# Shaping a nanobody against a Bacillaceae transglycosylase

The target is a transglycosylase from Bacillaceae: MDASKLNCICDQCSKPIKVKKTKKNLYTDGDKGKVYVHYFVCPNCLAKYPFHAESDEINVLVKEQQRLRKEIPKVVMDDVLEEERTTKIHAEMNENKKKIKKLQQEYKVLFKLDNS

The starting nanobody, numbered sequentially, is: EVQLVESGGGLVQPGGSLRLSCAASGRTDDIDVMAWFRQAPGQEREFVAGIFLLSRYTLYADSVRGRFTNSRDNSKNTLYLQMNSLRAEDTAVYYCAASSDAAALRYQRRSDFDYWGQGTLVTVSS

The two are predicted to dock like this:
Amino acid sequence: MDASKLNCICDQCSKPIKVKKTKKNLYTDGDKGKVYVHYFVCPNCLAKYPFHAESDEINVLVKEQQRLRKEIPKVVMDDVLEEERTTKIHAEMNENKKKIKKLQQEYKVLFKLDNS
Amino acid sequence: EVQLVESGGGLVQPGGSLRLSCAASGRTDDIDVMAWFRQAPGQEREFVAGIFLLSRYTLYADSVRGRFTNSRDNSKNTLYLQMNSLRAEDTAVYYCAASSDAAALRYQRRSDFDYWGQGTLVTVSS
Repeated sequence: MDASKLNCICDQCSKPIKVKKTKKNLYTDGDKGKVYVHYFVCPNCLAKYPFHAESDEINVLVKEQQRLRKEIPKVVMDDVLEEERTTKIHAEMNENKKKIKKLQQEYKVLFKLDNS
Repeated sequence: EVQLVESGGGLVQPGGSLRLSCAASGRTDDIDVMAWFRQAPGQEREFVAGIFLLSRYTLYADSVRGRFTNSRDNSKNTLYLQMNSLRAEDTAVYYCAASSDAAALRYQRRSDFDYWGQGTLVTVSS
């Protein structure tokens, strides 16, 4: 992510923030892996602004999505039975996509990652 | 399509503890968050605690942080609220709520929750 996309006016001290670098803190390391919260700091008043959650659970789902996408060319056939296998792969990919979106939304609310 | 049933309310002395339960049934696959609200006589219903069902992280109102613990049964759609160090101001009807939208926990408003239980009364009195 280009750090300049984070430039803003600090809502605590009303001074402009030019974001040059970002930091991350480990939020948890549990049964679903690590979650880091990425933030930047107002250089004037030191207020912290979280903007992104990095999650092992999401990374695993993204890798599984990539694996499933590569399986589709291997099972494509005109036969109805192989069509059933392709349909199953697409259904699994759709479920993984939904889970990724739900986790991203939960982190967005939890860590207040929206721009309001 | 989602039914929420609370239990565990009762009368307790200040400093005591209670554990509330909320059993969710029906179309629970669509629920993303669950929460506890409470309403004292003559007051607005207020947020107490919430949990994201997929990530399992919890949020607490400032008035209960450190005293109340939200948790979930991994094998069932049951939300628990462990209430410790109870005070007279915790006296209220406690409601379980659920939403299909994680944004409901952003502002923690009654109107953002789609499903509600019947409530369970907690009375903290000497």

No binder here has been made or tested; all structures and binding effects are predictions.

## CDR2 and CDR3 around target V109 and L110

The first step mutates the binder from F to Y at position 52, where the phenyl ring rests on target E106, V109 and L110. The variant's predicted grip loosens sharply. No reliable pose emerges, but the only addition is a hydroxyl, so the site probably lacks room or a partner for it.

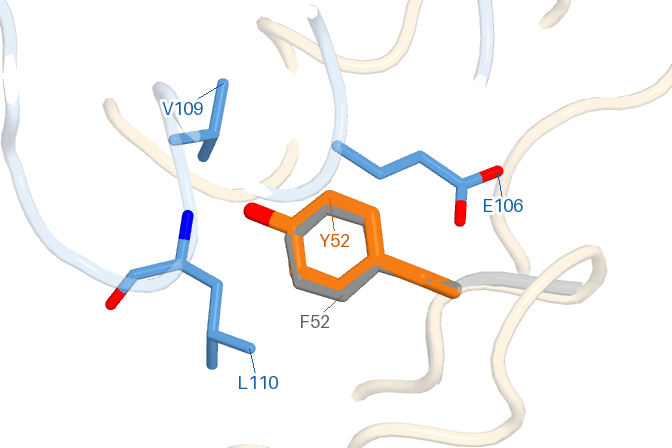
F to Y at position 52, overlaid on the parent pose by target E106, V109 and L110, with the old side chain gray, the new orange and target residues blue. Only one of the repeated predictions is pictured each time, with dashes for its possible hydrogen bonds; the discussion ignores those that don't recur across predictions.

Next comes R to K at position 106. The arginine lies against target V109 and the like-charged K112, salt-bridges D114 and hydrogen-bonds S116. Honestly, the mutant looks like a wash in the prediction, so the parent sequence stays. Lysine keeps the contacts with target V109 and D114, which may be enough.

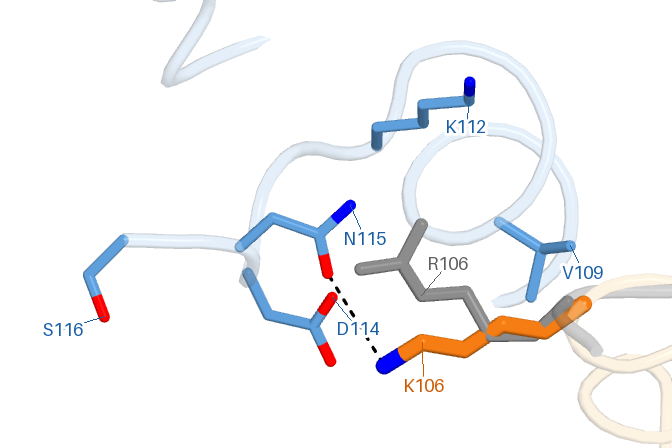
R to K at position 106, with target V109, K112, D114 and S116.

The following step combines D to N at position 32, Y to R at 57, A to E at 103 and D to E at 112. Binder D32 touches target E106, and binder Y57 covers target Y27, T28, Y107 and L110; the other two contribute little contact. Predicted binding is preserved, and nothing is adopted. The new arginine still reaches target Y27 and L110, and binder E103 meets target V109, perhaps offsetting a lost salt bridge from binder R56 to target D31.

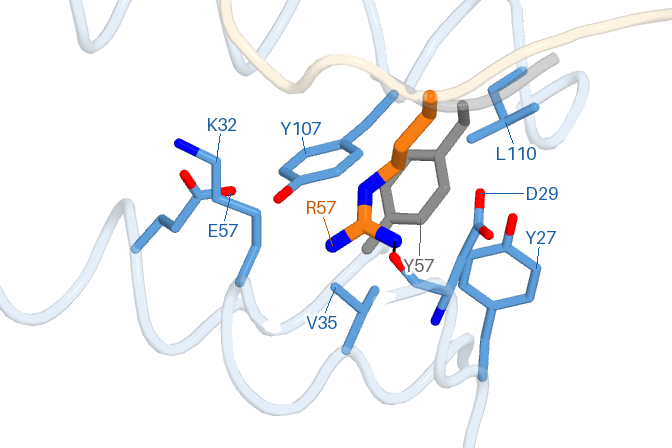
Y to R at position 57, with target Y27, D29, Y107 and L110.

Now D to N at position 32 comes with F to H at 52, R to H at 56 and L to I at 59. The old residues contact target E106, V109, L110 and D31 between them. What this does to modelled binding is weaken it severely. There is no dependable pose; a polar ring at 52 is a suspect, though not an isolated one.

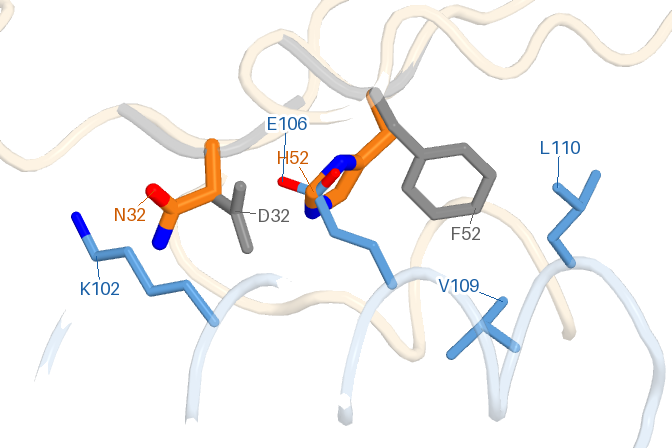
F to H at position 52 and D to N at 32, overlaid on the parent pose by target K102, E106, V109 and L110.

Another step takes F to L at position 52, L to M at 59, L to A at 105 and R to Y at 106. All the old residues touch target V109 or L110, binder L105 only faintly. The computed effect on binding, judged against the parent sequence, is a large reduction. Without a trustworthy structure, the blame cannot be divided.

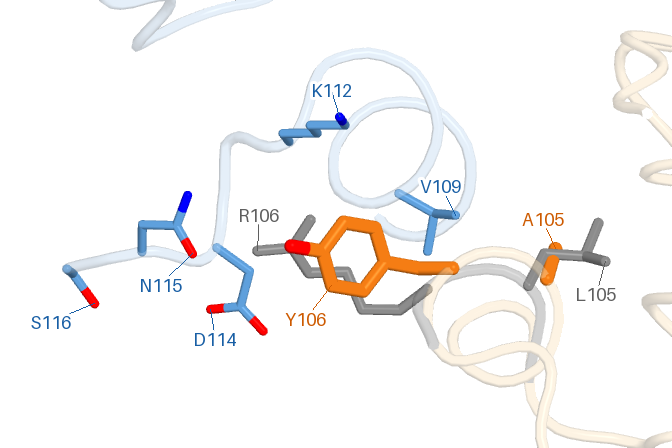
R to Y at position 106 and L to A at 105, with target V109, K112 and D114.

On its own, L to D at position 105 replaces the leucine that grazes target V109. The predicted grip loosens drastically, and no pose is convincing. So faint a contact does not explain this; the leucine may support the shape of CDR3.

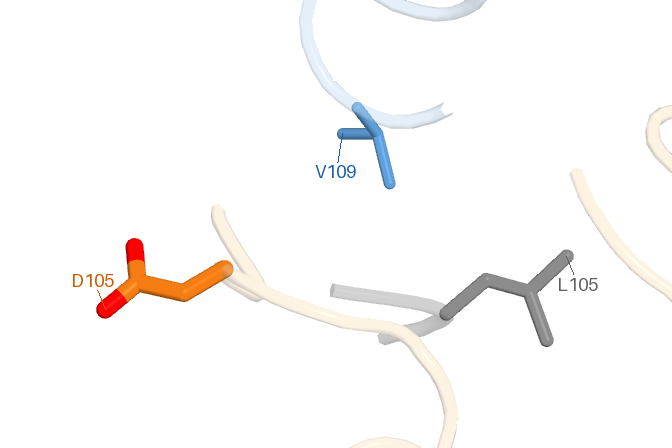
L to D at position 105, overlaid on the parent pose by target V109.

## The target helix from K99 to E106

This step joins D to E at position 29, L to D at 53, L to G at 54 and L to H at 59. The first two old residues only brush the target. Binder L54 sits on target K99, K102 and L103, with a backbone hydrogen bond to E106, while binder L59 meets target L110. In the model, this mutant looks like a long step backward. Its placement is uncertain, but removing three leucines plausibly strips CDR2 of nonpolar surface it needs.

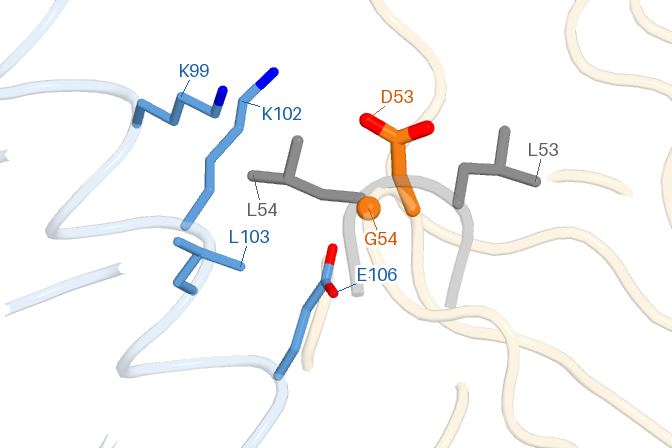
L to G at position 54 and L to D at 53, overlaid on the parent pose by target K99, K102, L103 and E106.

Then L to V at position 54 alone shortens the side chain lying on target K99, K102 and L103. Predicted binding is improved, and this becomes the parent sequence. Valine keeps those contacts and the backbone bond and also nestles against target E106, although binder R106 eases off target V109. A compact, branched side chain probably fits this helix face more closely.

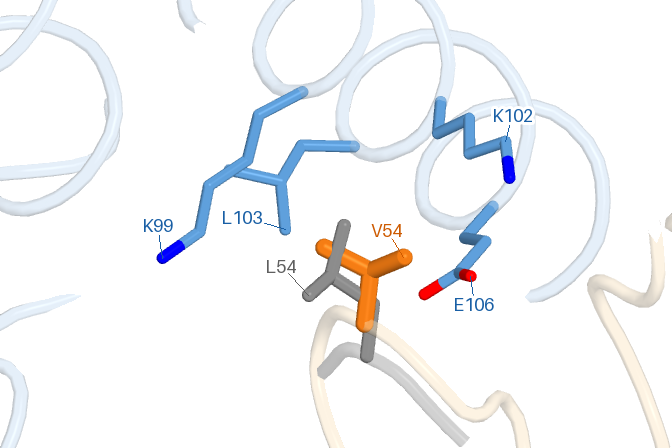
L to V at position 54, with target K99, K102, L103 and E106.

Mutating D to F at position 32 removes an acid that sits against another, target E106. What this does to predicted binding is weaken it. The ring spreads over target K102, Q105 and E106, but binder A102 loses its contact with that glutamate. Bulk here may cost more than relieving the repulsion gains.

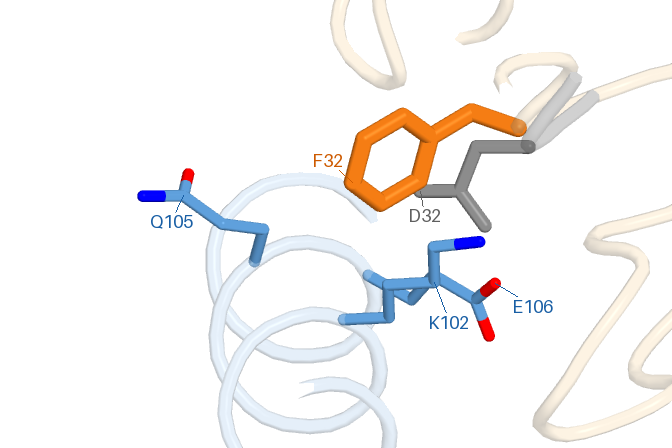
D to F at position 32, with target K102, Q105 and E106.

Next are D to K at position 32, V to W at 54, A to S at 102 and R to Y at 106. The first three old residues all touch target E106, while the arginine now only skims target K108, V109 and D114. The predicted effect on binding is a steep reduction. No clear pose results; tryptophan may crowd the helix, but its companions could matter too.

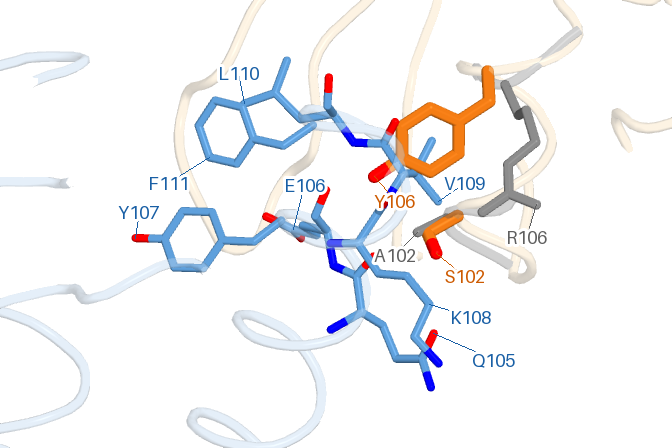
R to Y at position 106 and A to S at 102, overlaid on the parent pose by target Q105 through F111.

## CDR2 between target Y27, K32 and the helix

With Y to I at position 57, an aliphatic side chain replaces the ring lying across target Y27, T28, Y107 and L110. The modelled grip tightens, and the mutation joins the parent sequence. Isoleucine retains target Y27, Y107 and L110, while binder D32 leaves target E106 to salt-bridge target K102. The gain may reflect that better charge pairing as well as local fit.

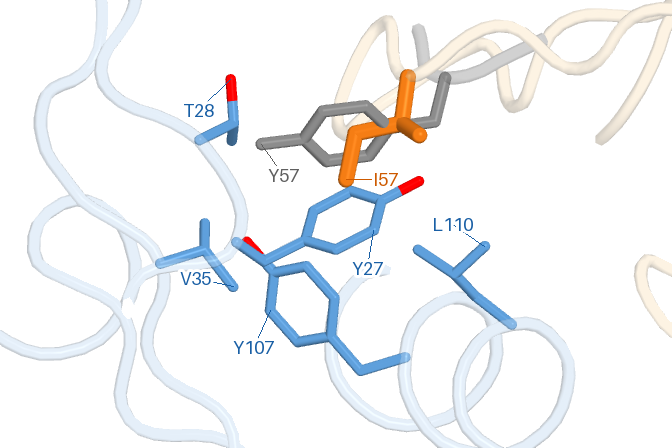
Y to I at position 57, with target Y27, T28, Y107 and L110.

Going from R to G at position 56 deletes a side chain now pressed against the like-charged target K32. Honestly, the prediction looks like a wash, and arginine stays. Glycine makes no lasting contact, so lost packing and relieved repulsion may cancel.

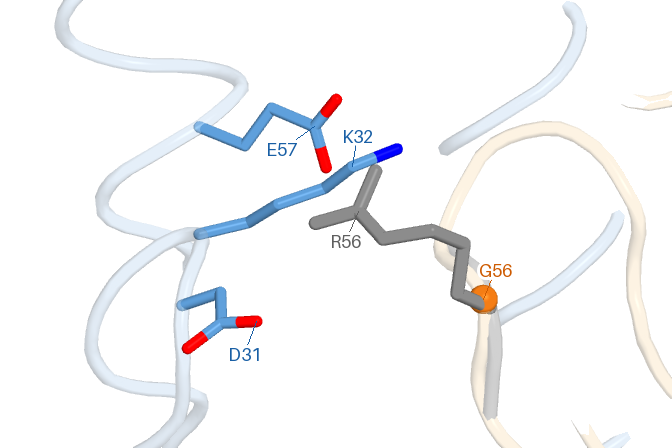
R to G at position 56, with target D31, K32 and E57.

The next mutation is V to R at position 54, where valine contacts target K99, K102, L103 and E106. Predicted binding is badly impaired. No credible pose is available, but a long cation seems poorly suited to a spot beside two lysines.

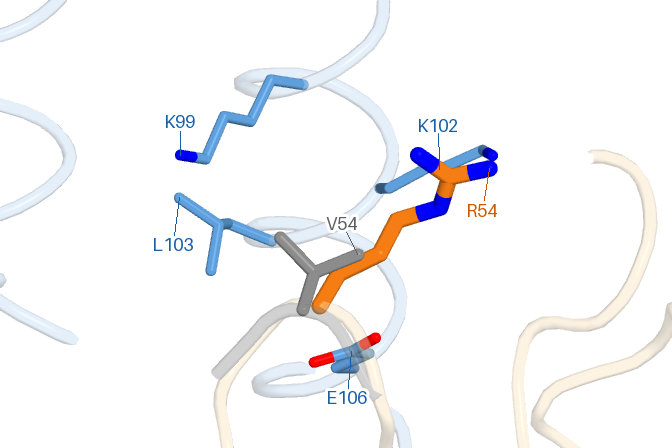
V to R at position 54, overlaid on the parent pose by target K99, K102, L103 and E106.

Next door, S to E at position 55 replaces a serine that touches target Y107 and hydrogen-bonds target E106 through both backbone and side chain. What this does to computed binding is weaken it greatly. The pose is unresolved; presumably the new acid both forfeits the hydroxyl's bond and repels target E106.

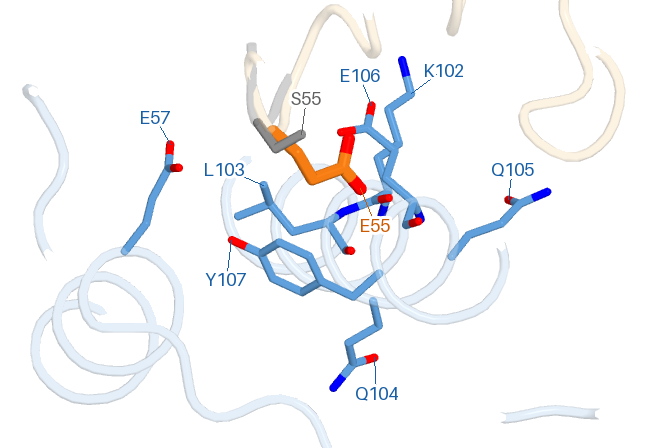
S to E at position 55, overlaid on the parent pose by target E57 and K102 through Y107.

## The loops around target K102 and E106

One step brings I to L at position 31, D to N at 32, R to L at 56 and A to F at 102. Binder I31 has no steady partner, and the others meet target K102, K32 and E106, respectively. The predicted effect on binding is an improvement, and all four enter the parent sequence. Binder F102 covers target K102, Q105 and E106. Binder N32 hydrogen-bonds that same lysine, which binder L31 just brushes, and binder L56 lies on target K32 without repulsion. Broader packing and less charge conflict are plausible causes, but no single mutation can take the credit.

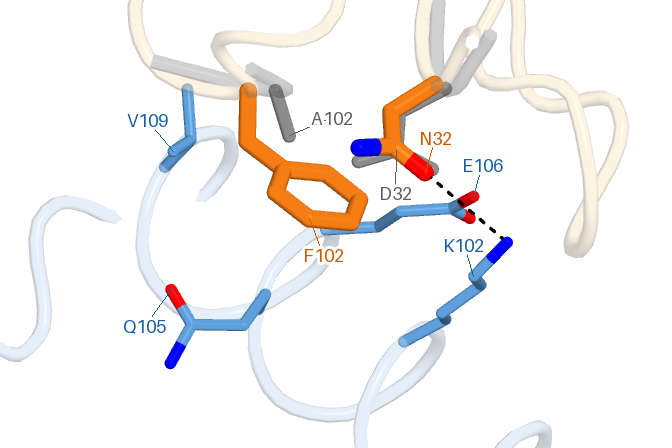
A to F at position 102 and D to N at 32, with target K102, Q105, E106 and V109.

Then come L to I at position 31, V to A at 54, I to G at 57 and A to I at 103. Binder L31 and A103 are peripheral, whereas the valine rests on target K99, K102 and L103, and the isoleucine on target Y27, Y107 and L110. The expected grip loosens markedly. The pose shifts, binder A54 keeps its backbone bonds but packs only against target L103, and the glycine hardly reaches target L110. Lost packing at both sites is the likeliest explanation.

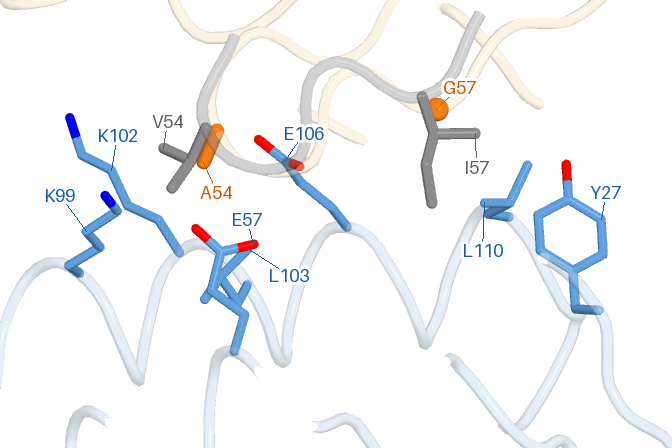
V to A at position 54 and I to G at 57, with target Y27, K99, K102, L103 and L110.

Mutating S to F at position 55 puts a ring in place of the hydroxyl bonded to target E106. As modelled, this mutant looks like a major step backward. The nanobody sits differently, with the ring on target Y27, V37, Y39, K48 and P50. Together with the glutamate result, this suggests the original site needs a small hydrogen-bond donor.

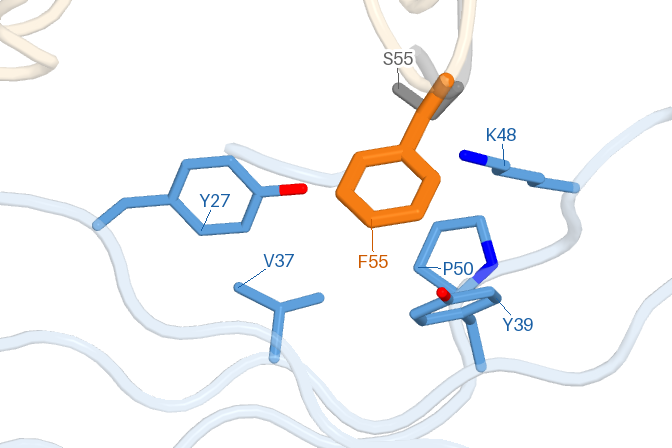
S to F at position 55, with the old binder overlaid on the new pose by target Y27, V37, Y39, K48 and P50.

## The whole interface

The best design carries I to L at position 31, D to N at 32, L to V at 54, R to L at 56, Y to I at 57 and A to F at 102. It is predicted to bind far better than the start, with a confidently modelled interface.

Its sequence is: EVQLVESGGGLVQPGGSLRLSCAASGRTDDLNVMAWFRQAPGQEREFVAGIFLVSLITLYADSVRGRFTNSRDNSKNTLYLQMNSLRAEDTAVYYCAASSDFAALRYQRRSDFDYWGQGTLVTVSS

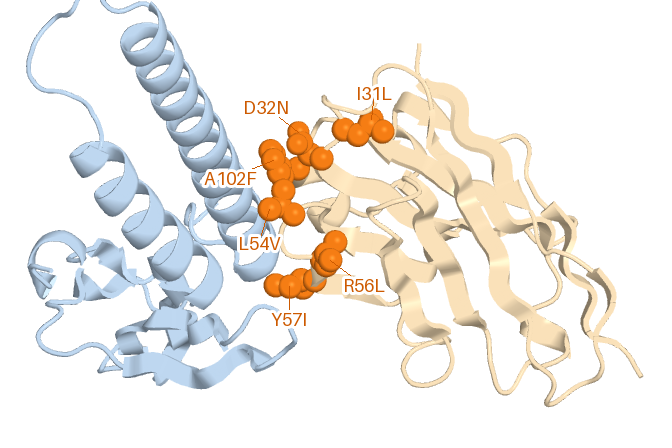
The final complex, with the target pale blue, the binder pale orange and mutated side chains as orange spheres.

The predictions favor a binder whose CDR2 holds target E106 through the backbone of positions 53 to 55 and a serine hydroxyl at 55. Around that polar centre they favor well-sized nonpolar side chains: phenylalanine at 52 against target V109 and L110, valine at 54 against target K99, K102 and L103, and isoleucine at 57 against target Y27, Y107 and L110.

At the edges, either arginine or lysine at binder position 106 can pair with target D114, and position 56 is forgiving. Asparagine at 32 and phenylalanine at 102 are supported only as part of a group. The predictions argue against tyrosine at 52, arginine at 54, an acid or a ring at 55, phenylalanine at 32 and aspartate at 105, and, less certainly, against paring 54 and 57 down to alanine or glycine.